# Minibinder design review: an AAA family ATPase

The target was an AAA family ATPase from an Armatimonadota bacterium.

Target sequence: MQFKNLKASELDGRVELPGLNEWIESLNGTEAALLIAAPAGTGKTAAVGAIARKLERDVMQCDLLQVFEYPDSREAFRDLLTIIENLRSIVFQAEGIGRLGDRFQEAGDASVLDLMRDWLADKKERLRSRGVVLVATARSVNGLPEDLLAQFDKVFSAP

Starting binder sequence: MSEEELEEELESKKKHAKRLLDMFLKALKNEGNFQTDEDLKELKSNVLDQVEERVEERKKKFEEEEQ

Computed backbone of the complex, before any changes:
Amino acid sequence: MQFKNLKASELDGRVELPGLNEWIESLNGTEAALLIAAPAGTGKTAAVGAIARKLERDVMQCDLLQVFEYPDSREAFRDLLTIIENLRSIVFQAEGIGRLGDRFQEAGDASVLDLMRDWLADKKERLRSRGVVLVATARSVNGLPEDLLAQFDKVFSAP
Amino acid sequence: MSEEELEEELESKKKHAKRLLDMFLKALKNEGNFQTDEDLKELKSNVLDQVEERVEERKKKFEEEEQ
Repeated sequence: MQFKNLKASELDGRVELPGLNEWIESLNGTEAALLIAAPAGTGKTAAVGAIARKLERDVMQCDLLQVFEYPDSREAFRDLLTIIENLRSIVFQAEGIGRLGDRFQEAGDASVLDLMRDWLADKKERLRSRGVVLVATARSVNGLPEDLLAQFDKVFSAP
Repeated sequence: MSEEELEEELESKKKHAKRLLDMFLKALKNEGNFQTDEDLKELKSNVLDQVEERVEERKKKFEEEEQ
């Protein structure tokens, strides 16, 4: 599994999506879980960079689909969540949450996003106290359970 | 499932979790991030402890089901 550890200054692309800059400016530093849903190639990584610069934190990037490189992908995902909740002072960009859900459902596991929902419900205050901001990115909110969406402190969804 | 099969499964889960954690620790060290050596030790200790707790809970559940 590959992780990218980047300085916020290295993520200096332009944020071009309508409303996204304003959404980022509305963040007040109390958020621990954010979702950005927009089509591929629309500047989600640049938006994560802008968030990281505002919060003065580095970024760790991970494509969640890499859990399928492991024999027990659900357990690999649980281990990844355990690692995230024990970080400090970092923005964690978790890519592909919608595709993660789709791939697990195709494999007969329709409940992996319930695991993430329950983890956020249980650990969001821990993330906040440790200065960890999870930024999940997806192509759209379609197919994401409403009760998972409710666990994020703020959600941006592109039209 | 036998007790022996469970123990093999649980040892495999611990091995895979440690491998993932080692890859993550390597990535954190590479880029001169804000993590100190003490922060990395804490991360490693906390993750391994939580994985061990999950393994022990699974063992307890198996034993209760065998009563």

Every gain, loss and unchanged result below, like every structure, was computed rather than measured.

## 1. L21I and R54Q

With L21I and R54Q, computed binding fell far below that of the starting design. On the binder's second helix, Arg54 had formed salt bridges with target Glu75 and Asp79 and rested against Arg78; glutamine kept only the hydrogen bond to Thr82. On the first helix, Ile21 touched target Ile83 as leucine had. The lost charge pairing was the likelier cause, although the changes were not separated.

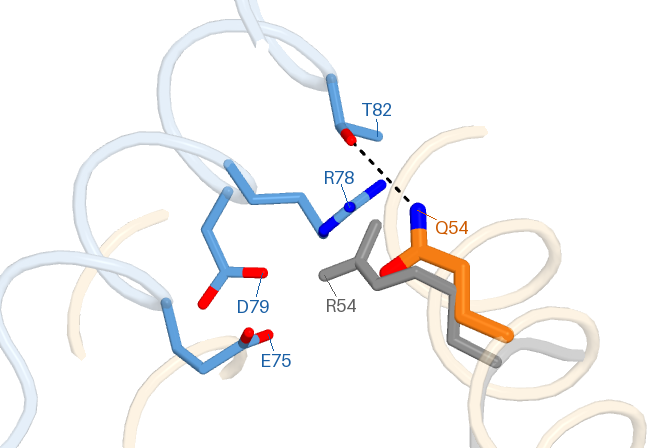
R54Q, with the old side chain in gray, the new one in orange, and target Glu75, Arg78, Asp79 and Thr82 in blue. Each close-up shows one of several predicted models, with close polar atoms joined by dashes; the description keeps to bonds found in a majority of the models.

## 2. L6Y

The L6Y variant ranked lower than the starting sequence, which remained the working design. Neither leucine nor tyrosine at this first-helix position made steady contact with the target, so the contacts did not explain the decline.

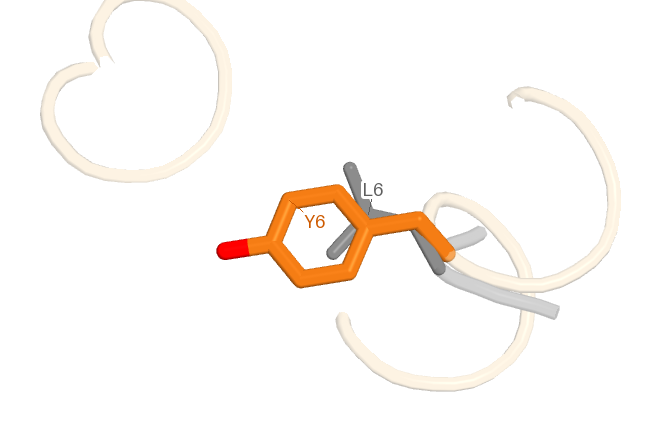
L6Y, with no target residue near enough to be drawn.

## 3. F24W and R54N

Together, F24W and R54N were predicted to destabilize the complex severely. Phe24, on the binder's first helix, had occupied a hydrophobic patch of target Phe3, Met60, Ile83, Leu87 and Phe92. The binder shifted, and the larger tryptophan left Met60, Leu87 and Phe92, reaching toward target Leu80 and hydrogen-bonding to Tyr70. Binder Asn54 traded the arginine's salt bridges for a hydrogen bond to target Arg78. Either added bulk or lost charge could have been responsible.

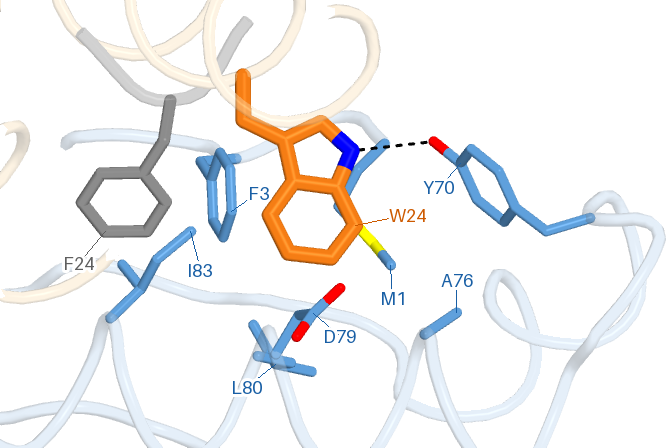
F24W among target Met1, Phe3, Tyr70, Ala76, Asp79, Leu80 and Ile83.

## 4. L43M and V47I

The variant carrying L43M and V47I was expected to be a much weaker binder. Both second-helix positions kept their partners: Met43 lay against target Asn86 and Leu87, and Ile47 against target Thr82, Ile83 and Asn86. Other contacts disappeared, including that of binder Phe24 with target Phe92. The new shapes may have disturbed how the helix sat, but the contacts did little to explain so large a drop.

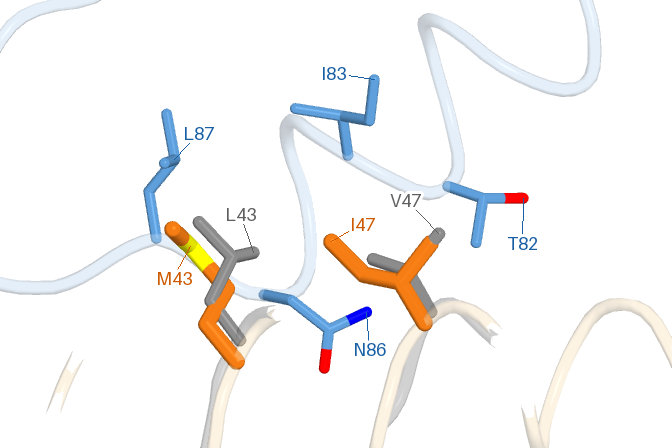
L43M and V47I beside target Thr82, Ile83, Asn86 and Leu87.

## 5. N46T

N46T left computed binding about where it was and was not kept. Asn46, on the binder's second helix, had hydrogen-bonded to target Asn86, which threonine only grazed. The salt bridges from binder Glu42 to target Arg88 and Arg130 also vanished. These polar contacts apparently contributed little, perhaps because water could satisfy the same groups.

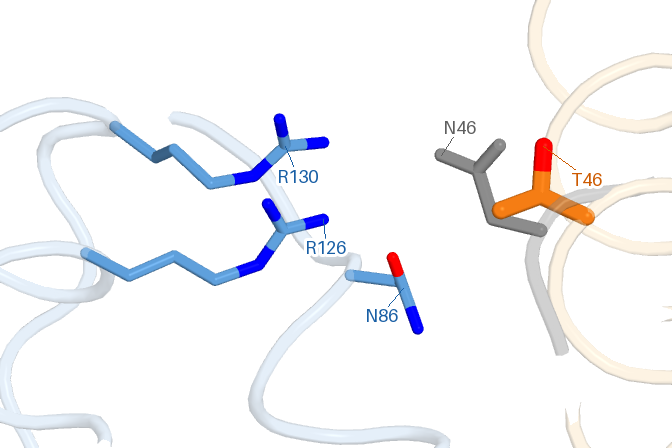
N46T near target Asn86, Arg126 and Arg130.

## 6. L21Q

Computed binding went down sharply with L21Q. Binder Leu21 had rested on target Ile83, and with glutamine there the binder could not be placed reliably on the target. No new contacts could therefore be read, but a polar amide plausibly disrupted hydrophobic packing at the interface or between the binder's own helices.

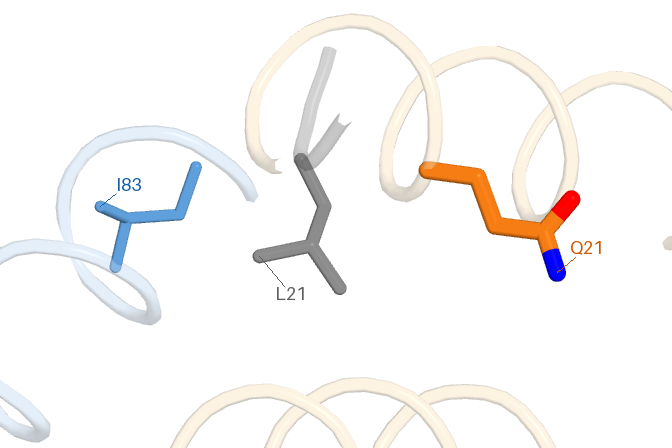
L21Q with target Ile83.

## 7. L20Y and F34K

Combining L20Y with F34K gave a variant that ranked lower. Leu20, on the binder's first helix, had touched target Met1, Phe3, Asp79 and Ile83. Tyrosine lost Phe3 while reaching target Tyr70, Ala76 and Leu80. In the binder's loop, Lys34 lay against target Asp58 as phenylalanine had, without forming a salt bridge. The ring at position 20 may have fitted poorly despite its wider reach, though the loop change could also have mattered.

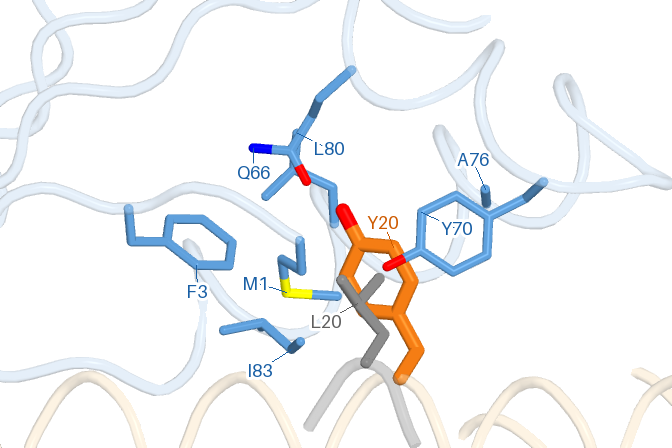
L20Y among target Met1, Phe3, Gln66, Tyr70, Ala76, Leu80 and Ile83.

## 8. D39E and N46D

D39E and N46D, both on the second helix, were predicted to destabilize the complex. Binder position 39 lost its faint contact with target Arg88, and Asp46 no longer hydrogen-bonded to target Asn86. Since N46T had given up that bond at no apparent cost, the added negative charge or the longer Glu39 was a likelier cause.

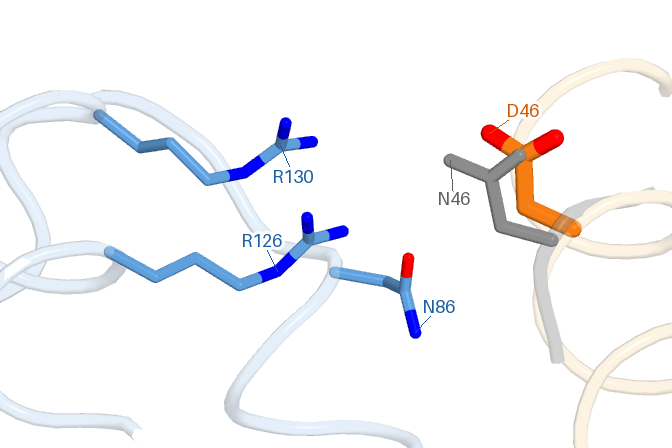
N46D near target Asn86, Arg126 and Arg130.

## 9. L20F and E42M

A weaker binder was expected from L20F with E42M. Like tyrosine before it, binder Phe20 gained target Tyr70, Ala76 and Leu80 but lost Phe3. On the second helix, Met42 made no lasting contact where glutamate had paired with target Arg88 and Arg130. Those salt bridges had seemed dispensable in variant 5, which pointed tentatively to the ring at position 20.

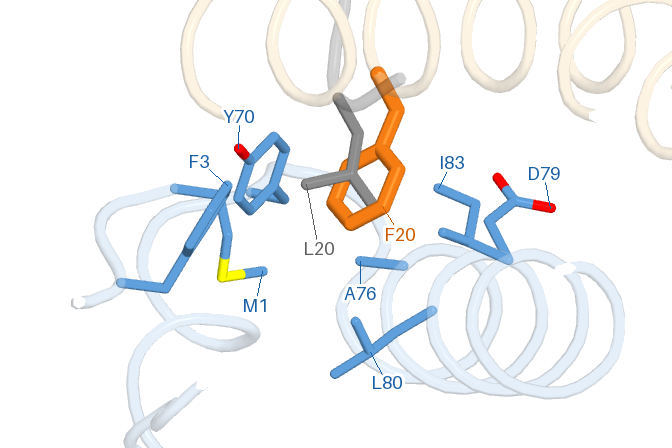
L20F among target Met1, Phe3, Tyr70, Ala76, Asp79, Leu80 and Ile83.

## 10. L43F

With L43F alone, computed binding went up, and this variant became the working design. Binder Phe43 lay against the same target residues as leucine had, Asn86 and Leu87, and its broad ring may have covered them more closely. The first helix adjusted too: binder Leu20 exchanged target Asp79 for Ala76, and binder Phe24 lost touch with target Phe92.

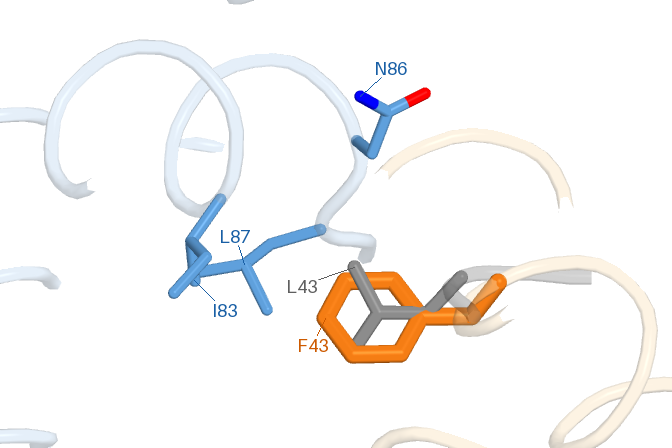
L43F beside target Ile83, Asn86 and Leu87.

## 11. A27G and K29N

The variant with A27G and K29N ranked far lower than the new working design. Ala27, at the end of the binder's first helix, had fitted against target Phe3 and Met60, whereas glycine scarcely reached Phe3. In the loop, Asn29 lost the lysine's light contact with target Asn5. Glycine removes a methyl group and tends to loosen helices, making it the more plausible cause, though it was not tested alone.

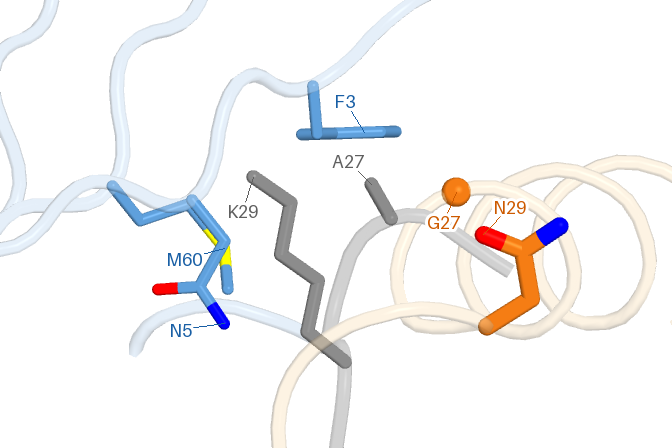
A27G and K29N near target Phe3, Asn5 and Met60.

## 12. L20W

On its own, L20W was predicted to destabilize the complex greatly. Tryptophan kept the leucine's contacts with target Met1, Phe3, Tyr70 and Ile83, lost Ala76, and added Asp79 and Leu80. This isolated change supported what the tyrosine and phenylalanine variants had suggested: a bulky, rigid ring probably fitted this site poorly, however much of it the ring touched.

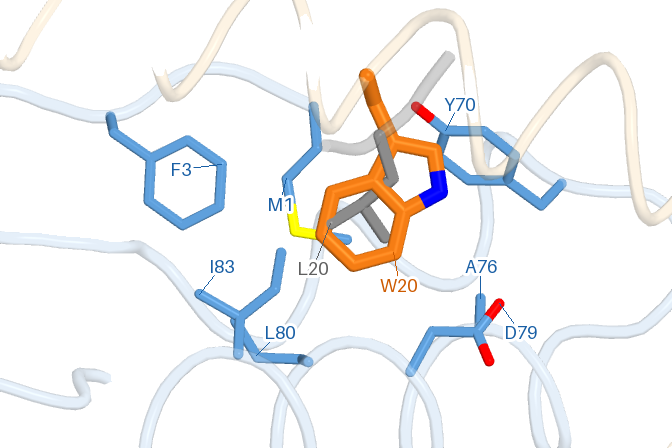
L20W among target Met1, Phe3, Tyr70, Ala76, Asp79, Leu80 and Ile83.

## 13. A17V and F24W

Pairing A17V with F24W sent computed binding steeply down. On the binder's first helix, Val17 pressed against target Asp79, which alanine had only brushed. Binder Trp24 hydrogen-bonded to the backbone of target Met1 and gained Leu80 and Phe92, but lost Leu87. Further along, binder Lys13 changed salt-bridge partners and His16 left target Pro71. The extra bulk of either change may have displaced the helix.

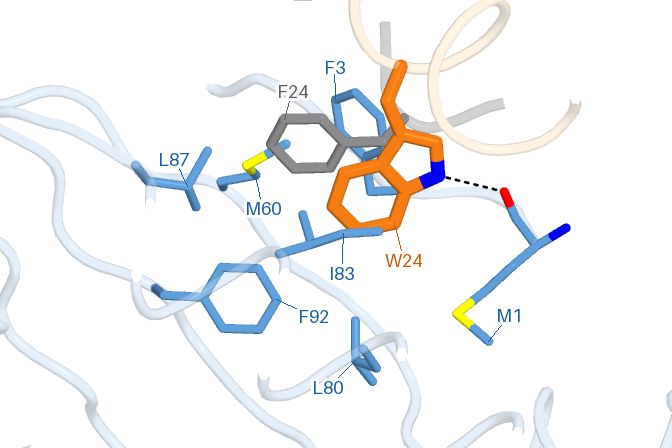
F24W among target Met1, Phe3, Met60, Leu80, Ile83, Leu87 and Phe92.

## 14. M23D and N33S

The variant with M23D and N33S was expected to be a stronger binder, and both changes joined L43F in the working design. On the binder's first helix, Met23 had touched target Phe3; aspartate kept that contact and hydrogen-bonded to the backbone of target Met1. In the loop, Ser33 replaced the asparagine's contact with target Ile90 with a hydrogen bond to the Arg88 backbone. The backbone of binder Lys29 also bonded to target Asn5. Short polar side chains seemed to suit the target's accessible backbone, although neither change could be credited alone.

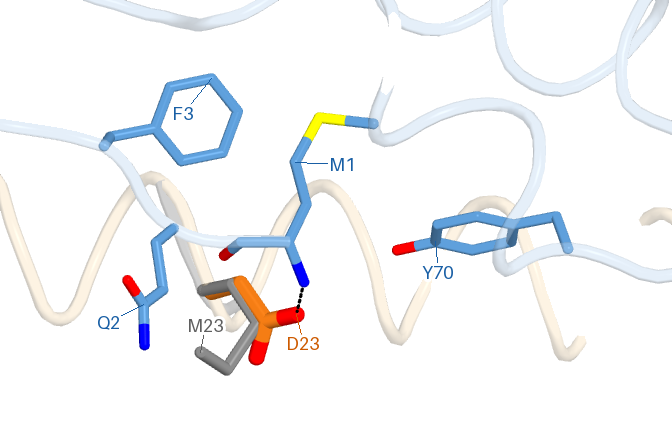
M23D beside target Met1, Gln2, Phe3 and Tyr70.

## 15. F34R and Q50D

F34R with Q50D ranked far lower. Binder Arg34 exchanged packing against target Leu87 for a salt bridge with Asp58, and the loop's recently gained hydrogen bonds to target Asn5 and Arg88 disappeared. On the second helix, Asp50 kept the glutamine's bond to target Asn86 and paired with Arg126, but left Thr82 and sat near the negatively charged Glu85. Repulsion and a disturbed loop may have outweighed the new salt bridges.

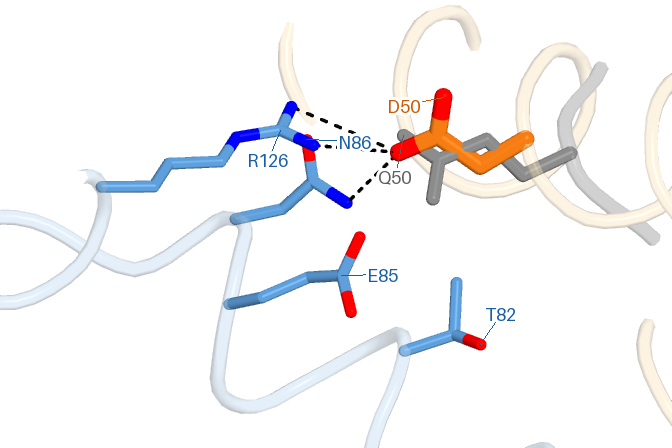
Q50D near target Thr82, Glu85, Asn86 and Arg126.

## 16. F24V and F34S

F24V and F34S were predicted to leave the stability of the complex essentially unchanged, and neither was carried forward. Binder Val24 still touched target Phe3, Met60 and Ile83, though no longer Leu87. Binder Ser34 also left Leu87 and hydrogen-bonded to target Asp58. Position 24 thus appeared to tolerate a smaller hydrophobic side chain, unless the serine had offset a loss.

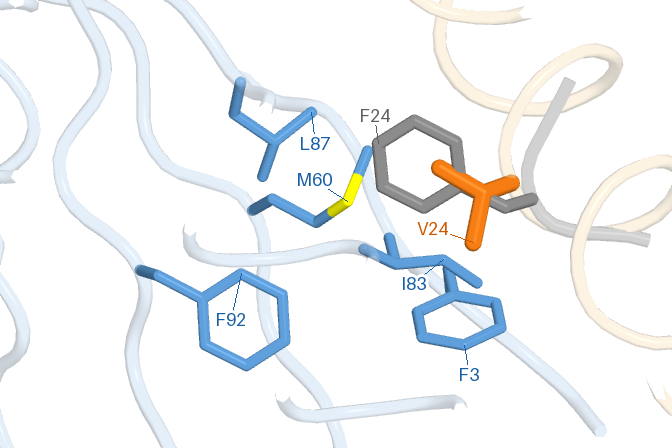
F24V among target Phe3, Met60, Ile83, Leu87 and Phe92.

## 17. L20M and L28F

L20M and L28F were together predicted to stabilize the complex, and both entered the working design. Binder Met20 retained target Met1, Phe3, Tyr70, Ala76 and Ile83 while adding Asp79 and Leu80. Its flexible chain may have followed a surface that rigid rings could not. In the loop, Phe28 rested on target Met60 as leucine had, and binder Ser33 gained a hydrogen bond to the backbone of target Ser89. The share owed to each change remained unknown.

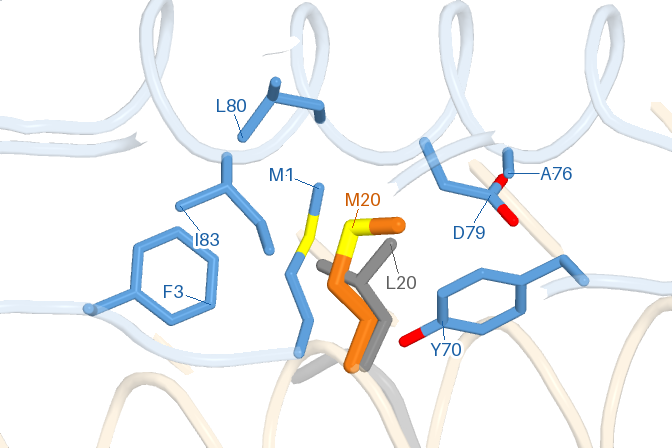
L20M among target Met1, Phe3, Tyr70, Ala76, Asp79, Leu80 and Ile83.

## 18. D23K and A27I

With D23K and A27I, the design was expected to be a far weaker binder. Binder Lys23 lost the aspartate's hydrogen bond to the backbone of target Met1. Where alanine had sat against target Phe3, binder Ile27 only skimmed Phe3, Asn5 and Met60, and binder Lys29 lost its hold on Asn5. Lysine's side chain cannot accept a hydrogen bond as aspartate's does, and isoleucine may have been too large to let the helix approach; either could have accounted for the drop.

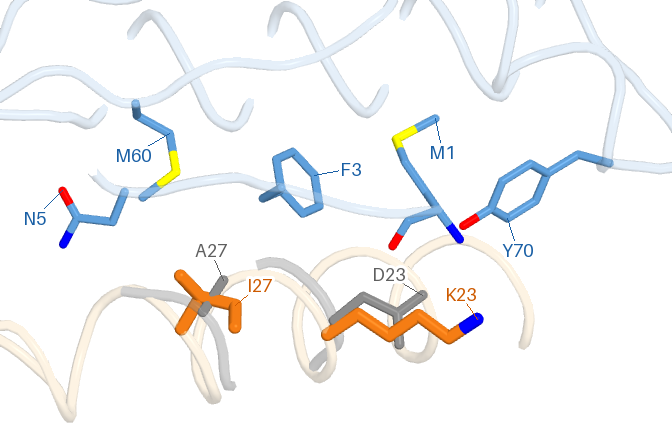
D23K and A27I near target Met1, Phe3, Asn5, Met60 and Tyr70.

## The final design

Variant 17 was the best overall. It carried L20M, M23D, L28F, N33S and L43F, ranked far higher than the starting design, and had a confidently predicted interface.

Final binder sequence: MSEEELEEELESKKKHAKRMLDDFLKAFKNEGSFQTDEDLKEFKSNVLDQVEERVEERKKKFEEEEQ

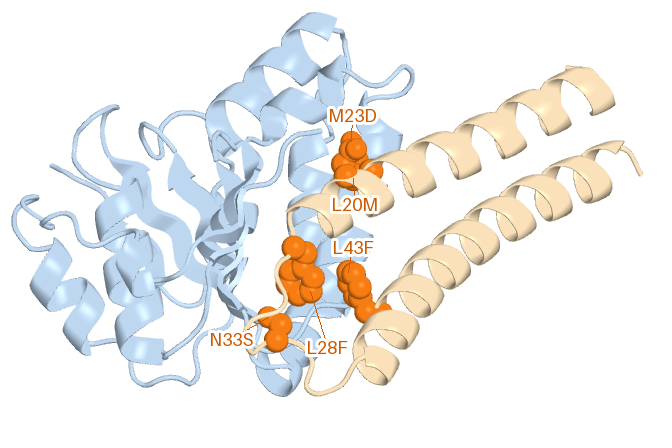
The final complex, with the target in pale blue, the binder in pale orange, and side chains that differ from the start as orange spheres.

## What this target wants from a binder

The predictions favored a hydrophobic first-helix face over target Phe3, Met60, Leu80 and Ile83, with side chains of carefully matched size. The best arrangement had flexible methionine at binder position 20, leucine at 21, phenylalanine at 24 and alanine at 27, followed by phenylalanine at loop position 28. Valine appeared tolerable at 24. On the second helix, phenylalanine at 43, against target Asn86 and Leu87, was the only improvement traced to a single change, and it sat alongside binder Val47.

Around this core, the favored designs hydrogen-bonded to the target's backbone: binder Asp23 to target Met1, binder Lys29 to target Asn5, and binder Ser33 to target Arg88 and Ser89. They also retained binder Gln50 against target Asn86, and binder Arg54 paired with target Asp79. The polar contacts of binder positions 42 and 46 seemed less important.

The predictions argued most directly against tryptophan at binder position 20, glutamine at 21 and, for unexplained reasons, tyrosine at 6. Paired changes added less certain warnings against other rings at 20, lysine at 23, tryptophan at 24, glycine or isoleucine at 27, a positive charge at 34, methionine at 43 with isoleucine at 47, aspartate at 46 or 50, and loss of the arginine at 54. Overall, they favored close fit and backbone hydrogen bonds over simply adding bulk or salt bridges.